User: How does a nanobody grip a patch where charged side chains, which are costly to bury without partners, lie beside greasy ones? The target is a LytTR family transcriptional regulator from Spirosoma rhododendri.

Target sequence: MNSPSVSDKTSPPSSSNPVENRVKLAGTPAFDPASVIYLEGSGNYTIIHFTDGRRELVAMTLVVVAKQLPALLRVHKSYAIAVTGIGHLRWVGKVNSKRALVITMRNQAQIAVSRRRGAQMAPVLSQRTGIIIGQPLAKM

Starting nanobody: EVKLVESGGGLVQPGGSLRLSCAASGSISIFKLMGWYRQTPGKQRDLVADIMDSGSTNYGDSVKGRFTISRDNTKNTVYLQMNSLKPEDTAVYYCYGFIKRRGRYWGQGTQVTVSS

Backbone model:
């Protein structure tokens, strides 16, 4: 006697363990989104940087890839980062000029936040990381 | 069909050197990224080194300063110069490459054994 012909279309992601969050992008093996430290966009492709030092290239724009990795924070037209991967934050530039906020990732990559967003982003990043940073501009 | 073919593996004494090569056959496009991973039995593949078509290089921590990756874009070939070899470098070395809009390719692997 065979088992009943149950429609056992194994729907693994919806059954009982959605916590095993694997992301599948076209042309890549499935990966854990928590293993991504940052994305780097280069026009018509994106470089995925992983915490273990690997990099993977996908033929997708940064916007498209970032939609599938919503925990990442877009900090520049060419970068989206994992906040958990931030090692250091600093302002770069001379006193009395518009300073750039630079993020050092734990893998030592240095990523500039766009100058337009730097002042708004700094308190958000400081709060989320616990890293204390000074003001972007000198006071009067 | 694109295939990556490794060569240059073998047996070498500690402190010795080897040069691995990996050439693409059947390729009609340049690889955006080429590189090397290695695997010992029972473990996951580890990054050794990779290189973009721009020349940008990336190395695993355990090989920095001892290994040098390079490529020849006109031949779609990547090279790994391995110096100061240690028993811990014993592994199967896999060539790896990425072609835009086609995805990634793996070679079959070449054994490197560092032993007295």

Advisor: It needs both kinds of chemistry. One target strand carries Arg54, Arg55, Glu56 and Leu57, with Tyr45, Ile47 and the Gly27 loop nearby. All structures and outcomes here are computed predictions, not measurements. Numbering is sequential along each chain, not by an antibody scheme, and residues are the binder's unless assigned to the target.

User: Each mutant builds on the incumbent, the best design so far. What about tryptophan in place of Leu33 and tyrosine in place of Thr57?

Advisor: This is predicted to be harmful. Leu33 rests against target Leu57, while Thr57 only grazes target Arg55. Large rings may crowd the strand, but the mutant has no reliable placement to confirm that.

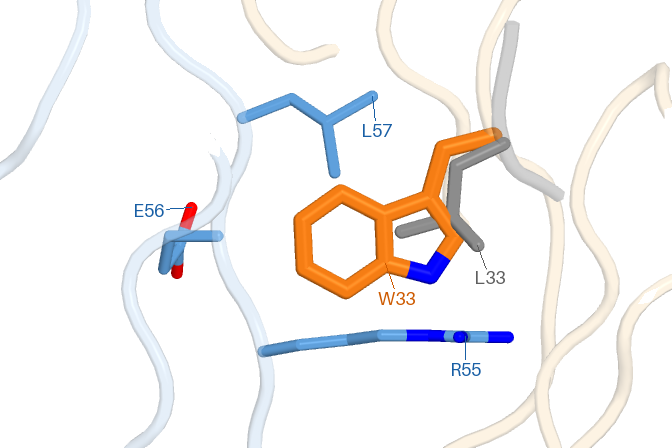
Tryptophan in place of Leu33 near target Arg55, Glu56 and Leu57, with old side chain gray, new orange and target blue. Only one of the repeated predictions is pictured each time, with dashes for its possible hydrogen bonds; the text goes by what most predictions agree on, which may be fewer bonds.

User: Tryptophan in place of Ile51, with glutamine in place of Ser56?

Advisor: The pair is predicted to be harmful. Ile51 hardly meets target Arg55, and Ser56 hydrogen-bonds to it through backbone. Glutamine could keep such a bond, so added bulk in CDR2 is a likelier cause, though the mutant's contacts are uncertain.

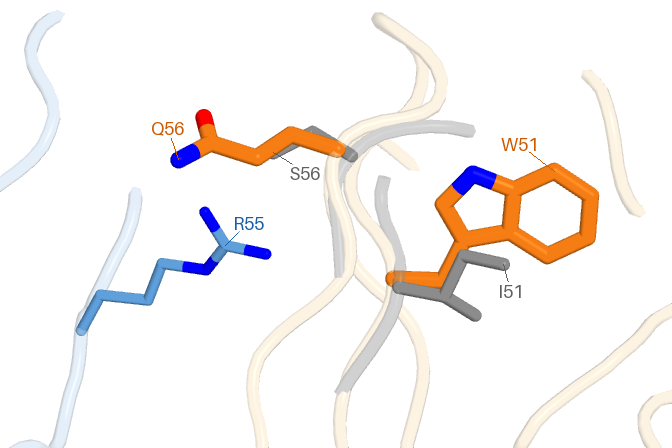
Glutamine in place of Ser56 and tryptophan in place of Ile51, by target Arg55.

User: Serine in place of Asp53, lysine in place of Asn58 and isoleucine in place of Arg104?

Advisor: Together they are predicted to be harmful, leaving the docking unclear. Asp53 has no steady contact, but Asn58 bonds to the backbone of target Gly53. Arg104 forms a salt bridge with target Glu56 and a hydrogen bond to target Gly27's backbone, and isoleucine can make neither.

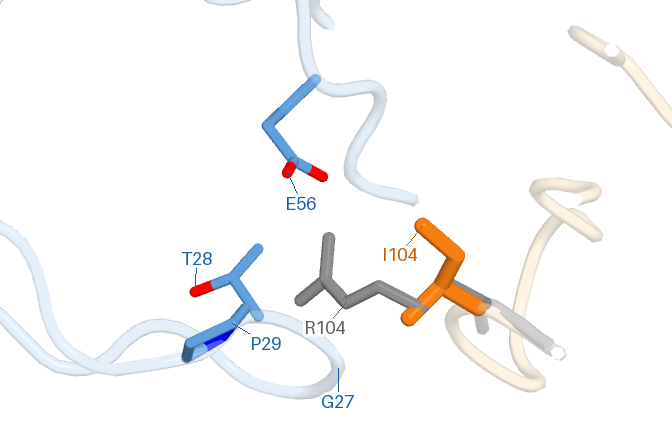
Isoleucine in place of Arg104, by target Gly27, Thr28, Pro29 and Glu56.

User: Glutamate in place of Leu33, serine in place of Asn58 and asparagine in place of Gly103?

Advisor: The prediction is again harmful, with no dependable pose. Gly103 has no steady contact, and serine shortens the side chain bonded to target Gly53. Glutamate puts a charge where leucine meets target Leu57, a plausible but unproven cost.

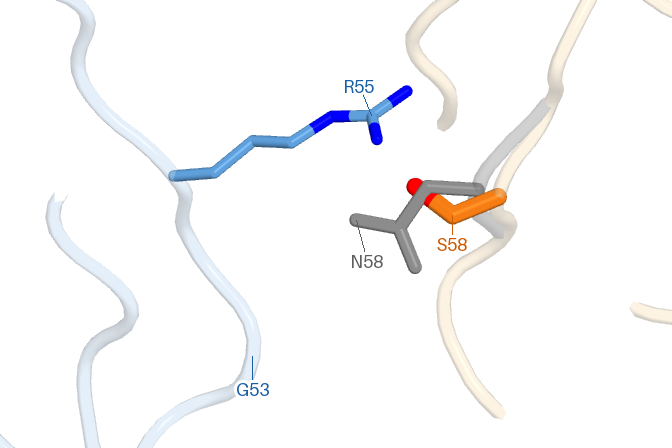
Serine in place of Asn58, by target Gly53 and Arg55.

User: Leucine in place of Met52, with serine in place of Asn58?

Advisor: This mutant is predicted to be helpful and becomes the incumbent. Met52 lies against target Tyr45, Arg55 and Leu57; in a shifted pose, Leu52 meets target Ile47 and Arg55. Ser58 keeps the bond to target Gly53 and also touches target Arg55.

Ser56 adds a hydrogen bond to target Arg55 and Arg101 a backbone bond to target Tyr45, while Phe98 leaves target Val58. Branched leucine may suit Ile47 and the arginine's nonpolar stem, though neither change is isolated. Ser58 is evidently tolerable, which points to its companions in the previous mutant.

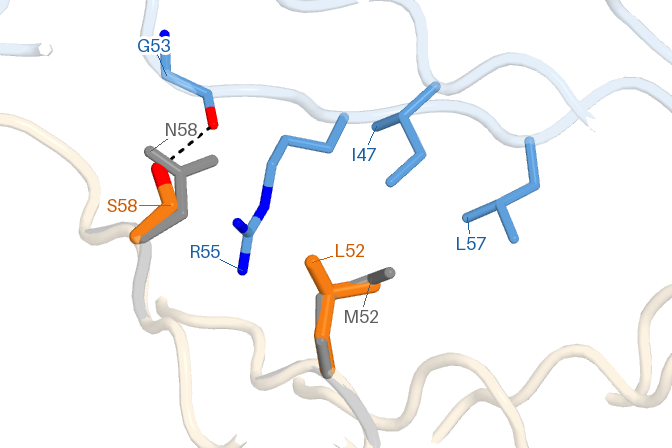
Leucine in place of Met52 and serine in place of Asn58, by target Ile47, Gly53, Arg55 and Leu57.

User: Isoleucine in place of Phe31, tyrosine in place of Leu33 and lysine in place of Arg102?

Advisor: These are predicted to be helpful, and all are carried forward. Positions 31 and 102 have no steady contact before or after. Leu33 touches target Leu57, whereas Tyr33 lies against target Arg55. Aromatic rings pair well with arginine, which may contribute, although the earlier tryptophan mutant cautions that not every ring will do.

The pose moves again: Ser58 switches its hydrogen bond from target Gly53 to Arg55, Tyr96 settles against target Glu56, and Lys32 takes over from Lys100 at target Tyr45.

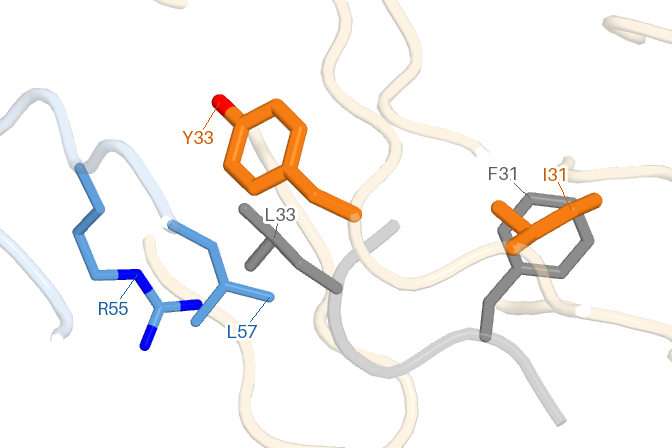
Tyrosine in place of Leu33 and isoleucine in place of Phe31, with target Arg55 and Leu57.

User: Alanine in place of Leu52, with glutamine in place of Thr57?

Advisor: They are predicted to be very harmful, and the pose becomes uncertain. Thr57 is peripheral, so suspicion falls on alanine, probably too short to cover target Ile47 and Arg55 as leucine does.

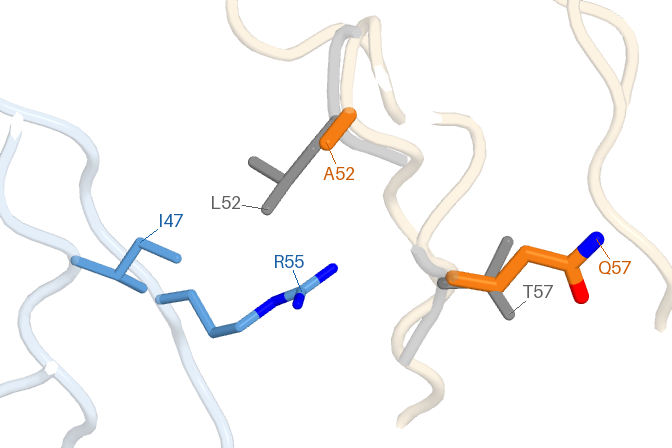
Alanine in place of Leu52 and glutamine in place of Thr57, by target Ile47 and Arg55.

User: Serine in place of Leu52, with leucine in place of Tyr96?

Advisor: Severe harm is predicted, with no trustworthy placement. Serine offers little nonpolar surface to target Ile47, and leucine lacks the hydroxyl that lets Tyr96 bond to target Glu56. Either loss could matter.

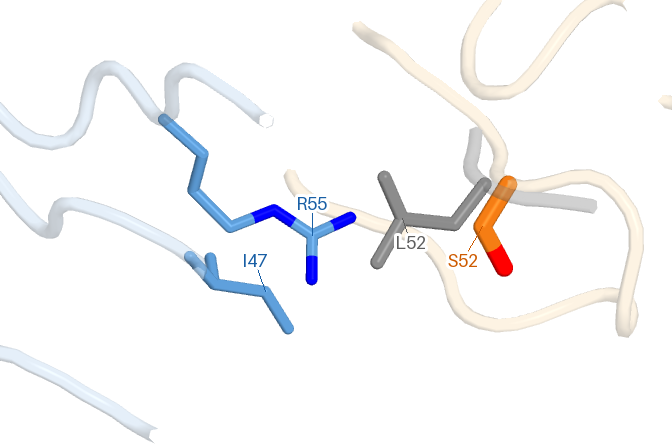
Serine in place of Leu52, by target Ile47 and Arg55.

User: Glutamine in place of Ile51, isoleucine in place of Leu52 and isoleucine in place of Lys100?

Advisor: This set is predicted to be very harmful. Ile51 and Lys100 only brush target Arg55 and Tyr45, respectively. Isoleucine branches nearer the backbone than Leu52 and may fit target Ile47 poorly, but without a credible pose that is conjecture.

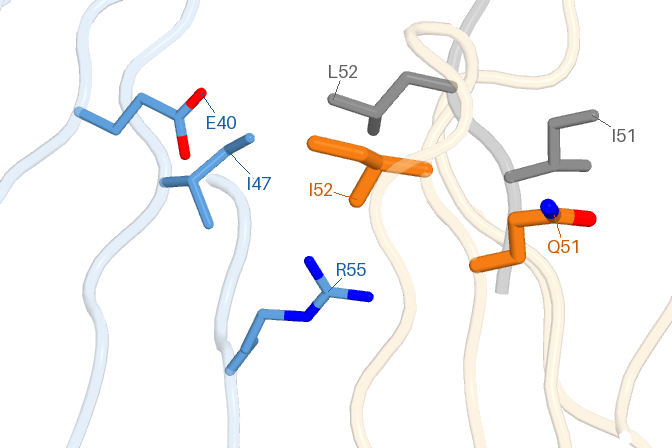
Isoleucine in place of Leu52 and glutamine in place of Ile51, by target Glu40, Ile47 and Arg55.

User: Threonine in place of Ser56, with lysine in place of Ser58?

Advisor: The pair is predicted to be strongly harmful, and docking is unresolved. Both serines hydrogen-bond to target Arg55. Threonine keeps the hydroxyl but adds a methyl, while lysine brings positive charge toward the target's arginines, so crowding or repulsion could be responsible.

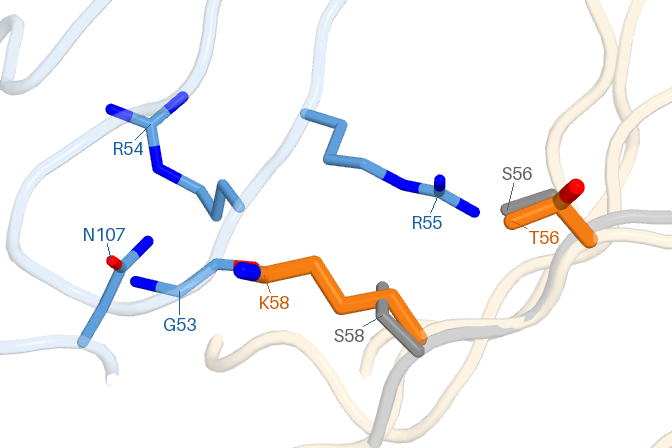
Lysine in place of Ser58 and threonine in place of Ser56, by target Gly53, Arg54 and Arg55.

User: Leucine in place of Ser58, with tyrosine in place of Phe98?

Advisor: A very harmful effect is predicted, with no firm pose. Leucine cannot make Ser58's hydrogen bond to target Arg55. Phe98 sits on target Leu57, where an extra hydroxyl might be buried without a partner.

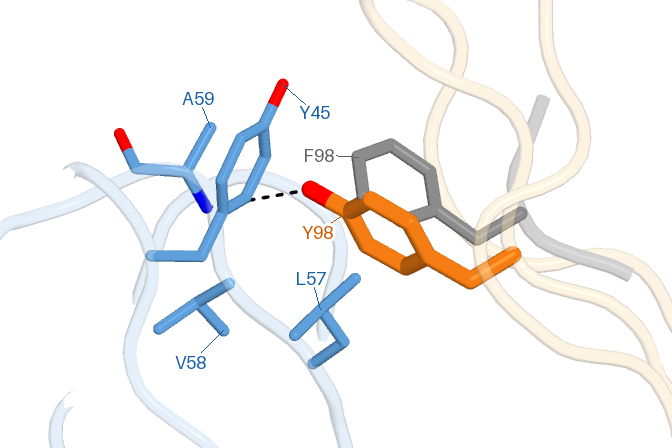
Tyrosine in place of Phe98, by target Tyr45, Leu57, Val58 and Ala59.

User: Phenylalanine in place of Tyr96, with methionine in place of Phe98?

Advisor: Conservative as they look, these are predicted to be very harmful. One removes the hydroxyl bonded to target Glu56; the other trades a rigid ring on target Leu57 for a flexible chain. The mutant's placement is too doubtful to separate them.

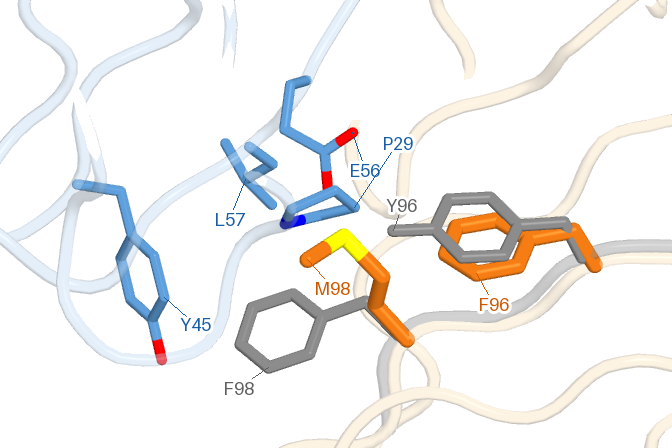
Methionine in place of Phe98 and phenylalanine in place of Tyr96, by target Tyr45, Glu56 and Leu57.

User: Leucine in place of Tyr33, methionine in place of Leu52 and leucine in place of Arg104?

Advisor: This mutant is predicted to be highly harmful and lacks a convincing pose. It restores the starting residues at two positions touching target Arg55. It also removes Arg104, which in the incumbent pairs with target Glu56 and bonds to the backbone of target Gly27 and Leu57.

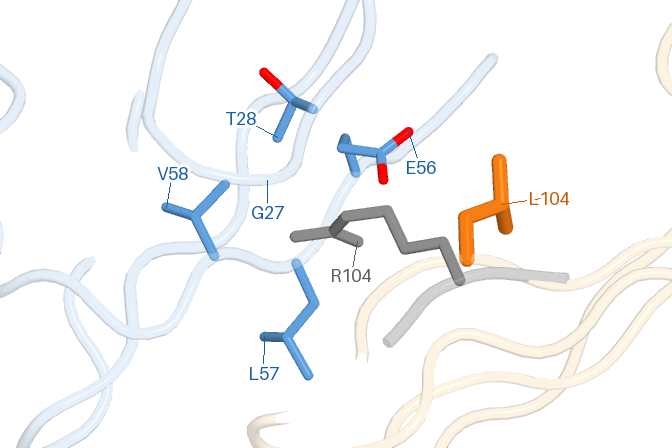
Leucine in place of Arg104, by target Gly27, Thr28, Glu56 and Leu57.

User: Valine in place of Met34, with threonine in place of Ile51?

Advisor: The combination is predicted to be helpful and becomes the incumbent. Position 34 has no steady target contact either way, position 51 still only skims target Arg55, and Ser58 loses its bond to that arginine. The contacts do not explain the gain; an effect on the nanobody's own packing is possible.

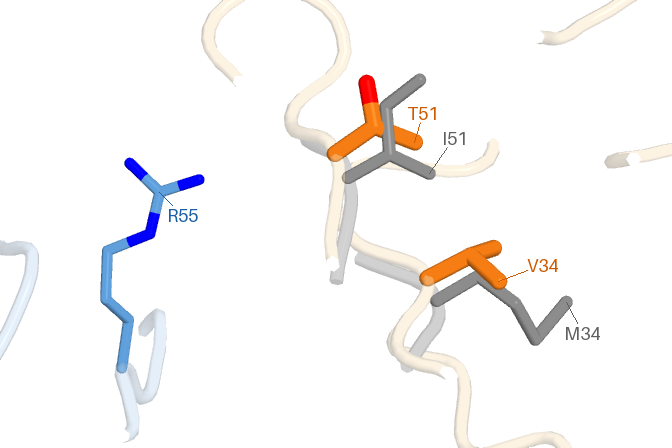
Threonine in place of Ile51 and valine in place of Met34, with target Arg55.

User: Methionine in place of Leu52, asparagine in place of Ser58 and leucine in place of Arg104?

Advisor: These are predicted to be very harmful, leaving no reliable pose. Ser58 now only skirts the target. Methionine and asparagine are compatible with docking in the starting design, so losing Arg104's salt bridge to target Glu56 is a reasonable suspect.

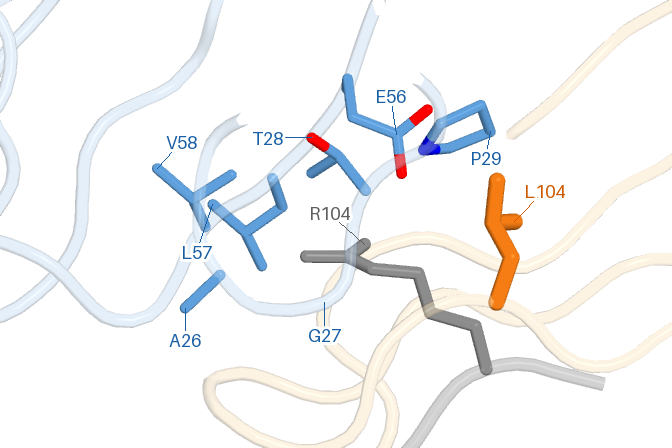
Leucine in place of Arg104, by target Gly27, Thr28, Glu56 and Leu57.

User: Glycine in place of Tyr33, phenylalanine in place of Leu52 and isoleucine in place of Ser56?

Advisor: The predicted result is severely harmful, with docking uncertain. All three positions touch target Arg55. Glycine removes a ring that now also covers target Leu57, phenylalanine may crowd target Ile47, and isoleucine has no hydroxyl to offer.

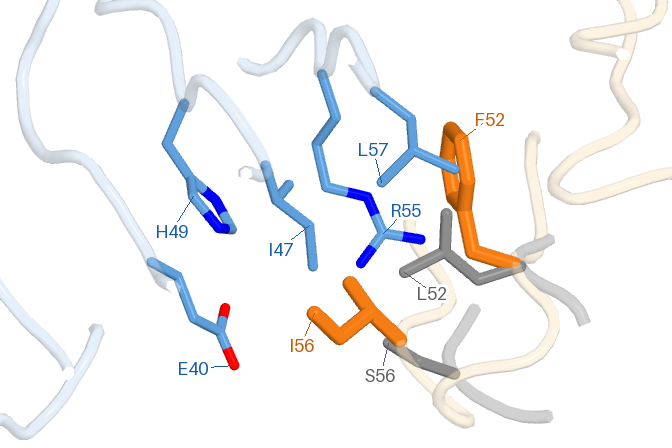
Phenylalanine in place of Leu52 and isoleucine in place of Ser56, by target Ile47, Arg55 and Leu57.

User: Isoleucine in place of Thr51, methionine in place of Leu52 and isoleucine in place of Arg104?

Advisor: Together they are predicted to be very harmful, again without a dependable placement. Two changes restore starting residues near target Arg55. The third leaves a hydrocarbon where arginine serves target Glu56 and the backbone around it, probably a poor exchange.

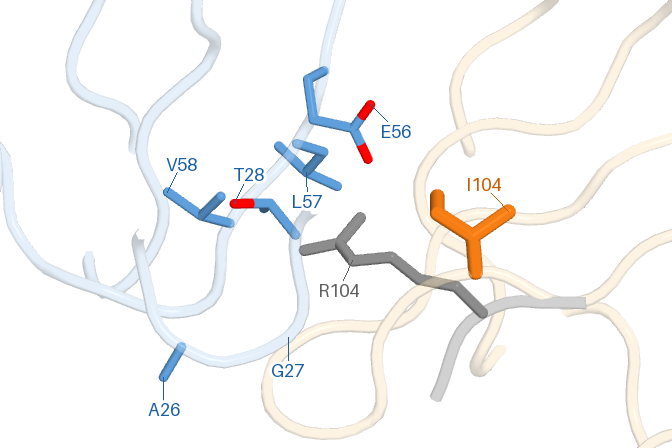
Isoleucine in place of Arg104, by target Gly27, Thr28, Glu56 and Leu57.

User: Serine in place of Leu52, valine in place of Phe98 and glutamine in place of Arg104?

Advisor: This is predicted to be very harmful, and the new contacts are unclear. Serine and valine shrink the surfaces meeting target Ile47, Tyr45 and Leu57. Glutamine can hydrogen-bond but cannot balance target Glu56's charge.

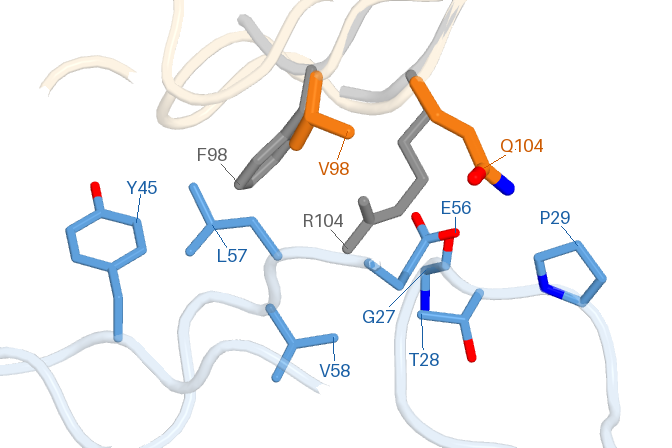
Glutamine in place of Arg104 and valine in place of Phe98, by target Gly27, Tyr45, Glu56 and Leu57.

User: Which design comes out best, and what does this target want?

Advisor: The best carries Ile31, Tyr33, Val34, Thr51, Leu52, Ser58 and Lys102. It is predicted to be far better than the start, though its interface is only moderately certain.

Final sequence: EVKLVESGGGLVQPGGSLRLSCAASGSISIIKYVGWYRQTPGKQRDLVADTLDSGSTSYGDSVKGRFTISRDNTKNTVYLQMNSLKPEDTAVYYCYGFIKRKGRYWGQGTQVTVSS

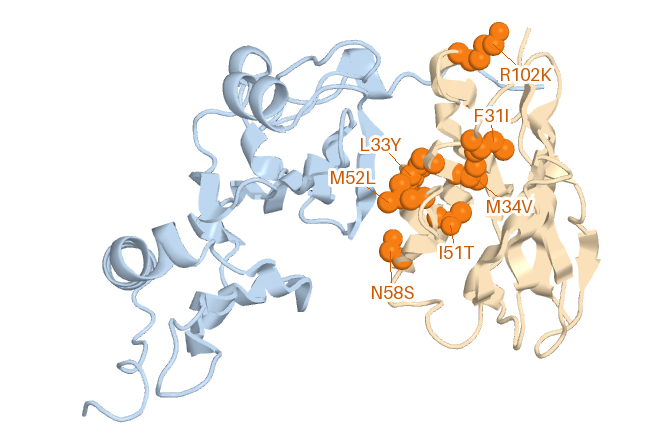
The whole final complex, with target pale blue, binder pale orange and changed side chains as orange spheres.

The predictions favor surrounding target Arg55 with an acid at 50, a small hydroxyl at 56, tyrosine at 33 and leucine at 52, which also meets target Ile47. For target Glu56, they favor Tyr96's hydroxyl and Arg104's charge, with the arginine also bonding to target backbone. Phe98 and Lys32 cover target Tyr45 and Leu57, while framework Tyr37 and Leu47 rest against target Arg54.

They disfavor mutants that replace Leu52, neutralize Arg104, enlarge Ser56 or alter the rings at 96 and 98. Because these changes always come with others, each warning is an inference, but the predictions consistently favor keeping polar partners for the target's charges and well-fitted nonpolar side chains beside them.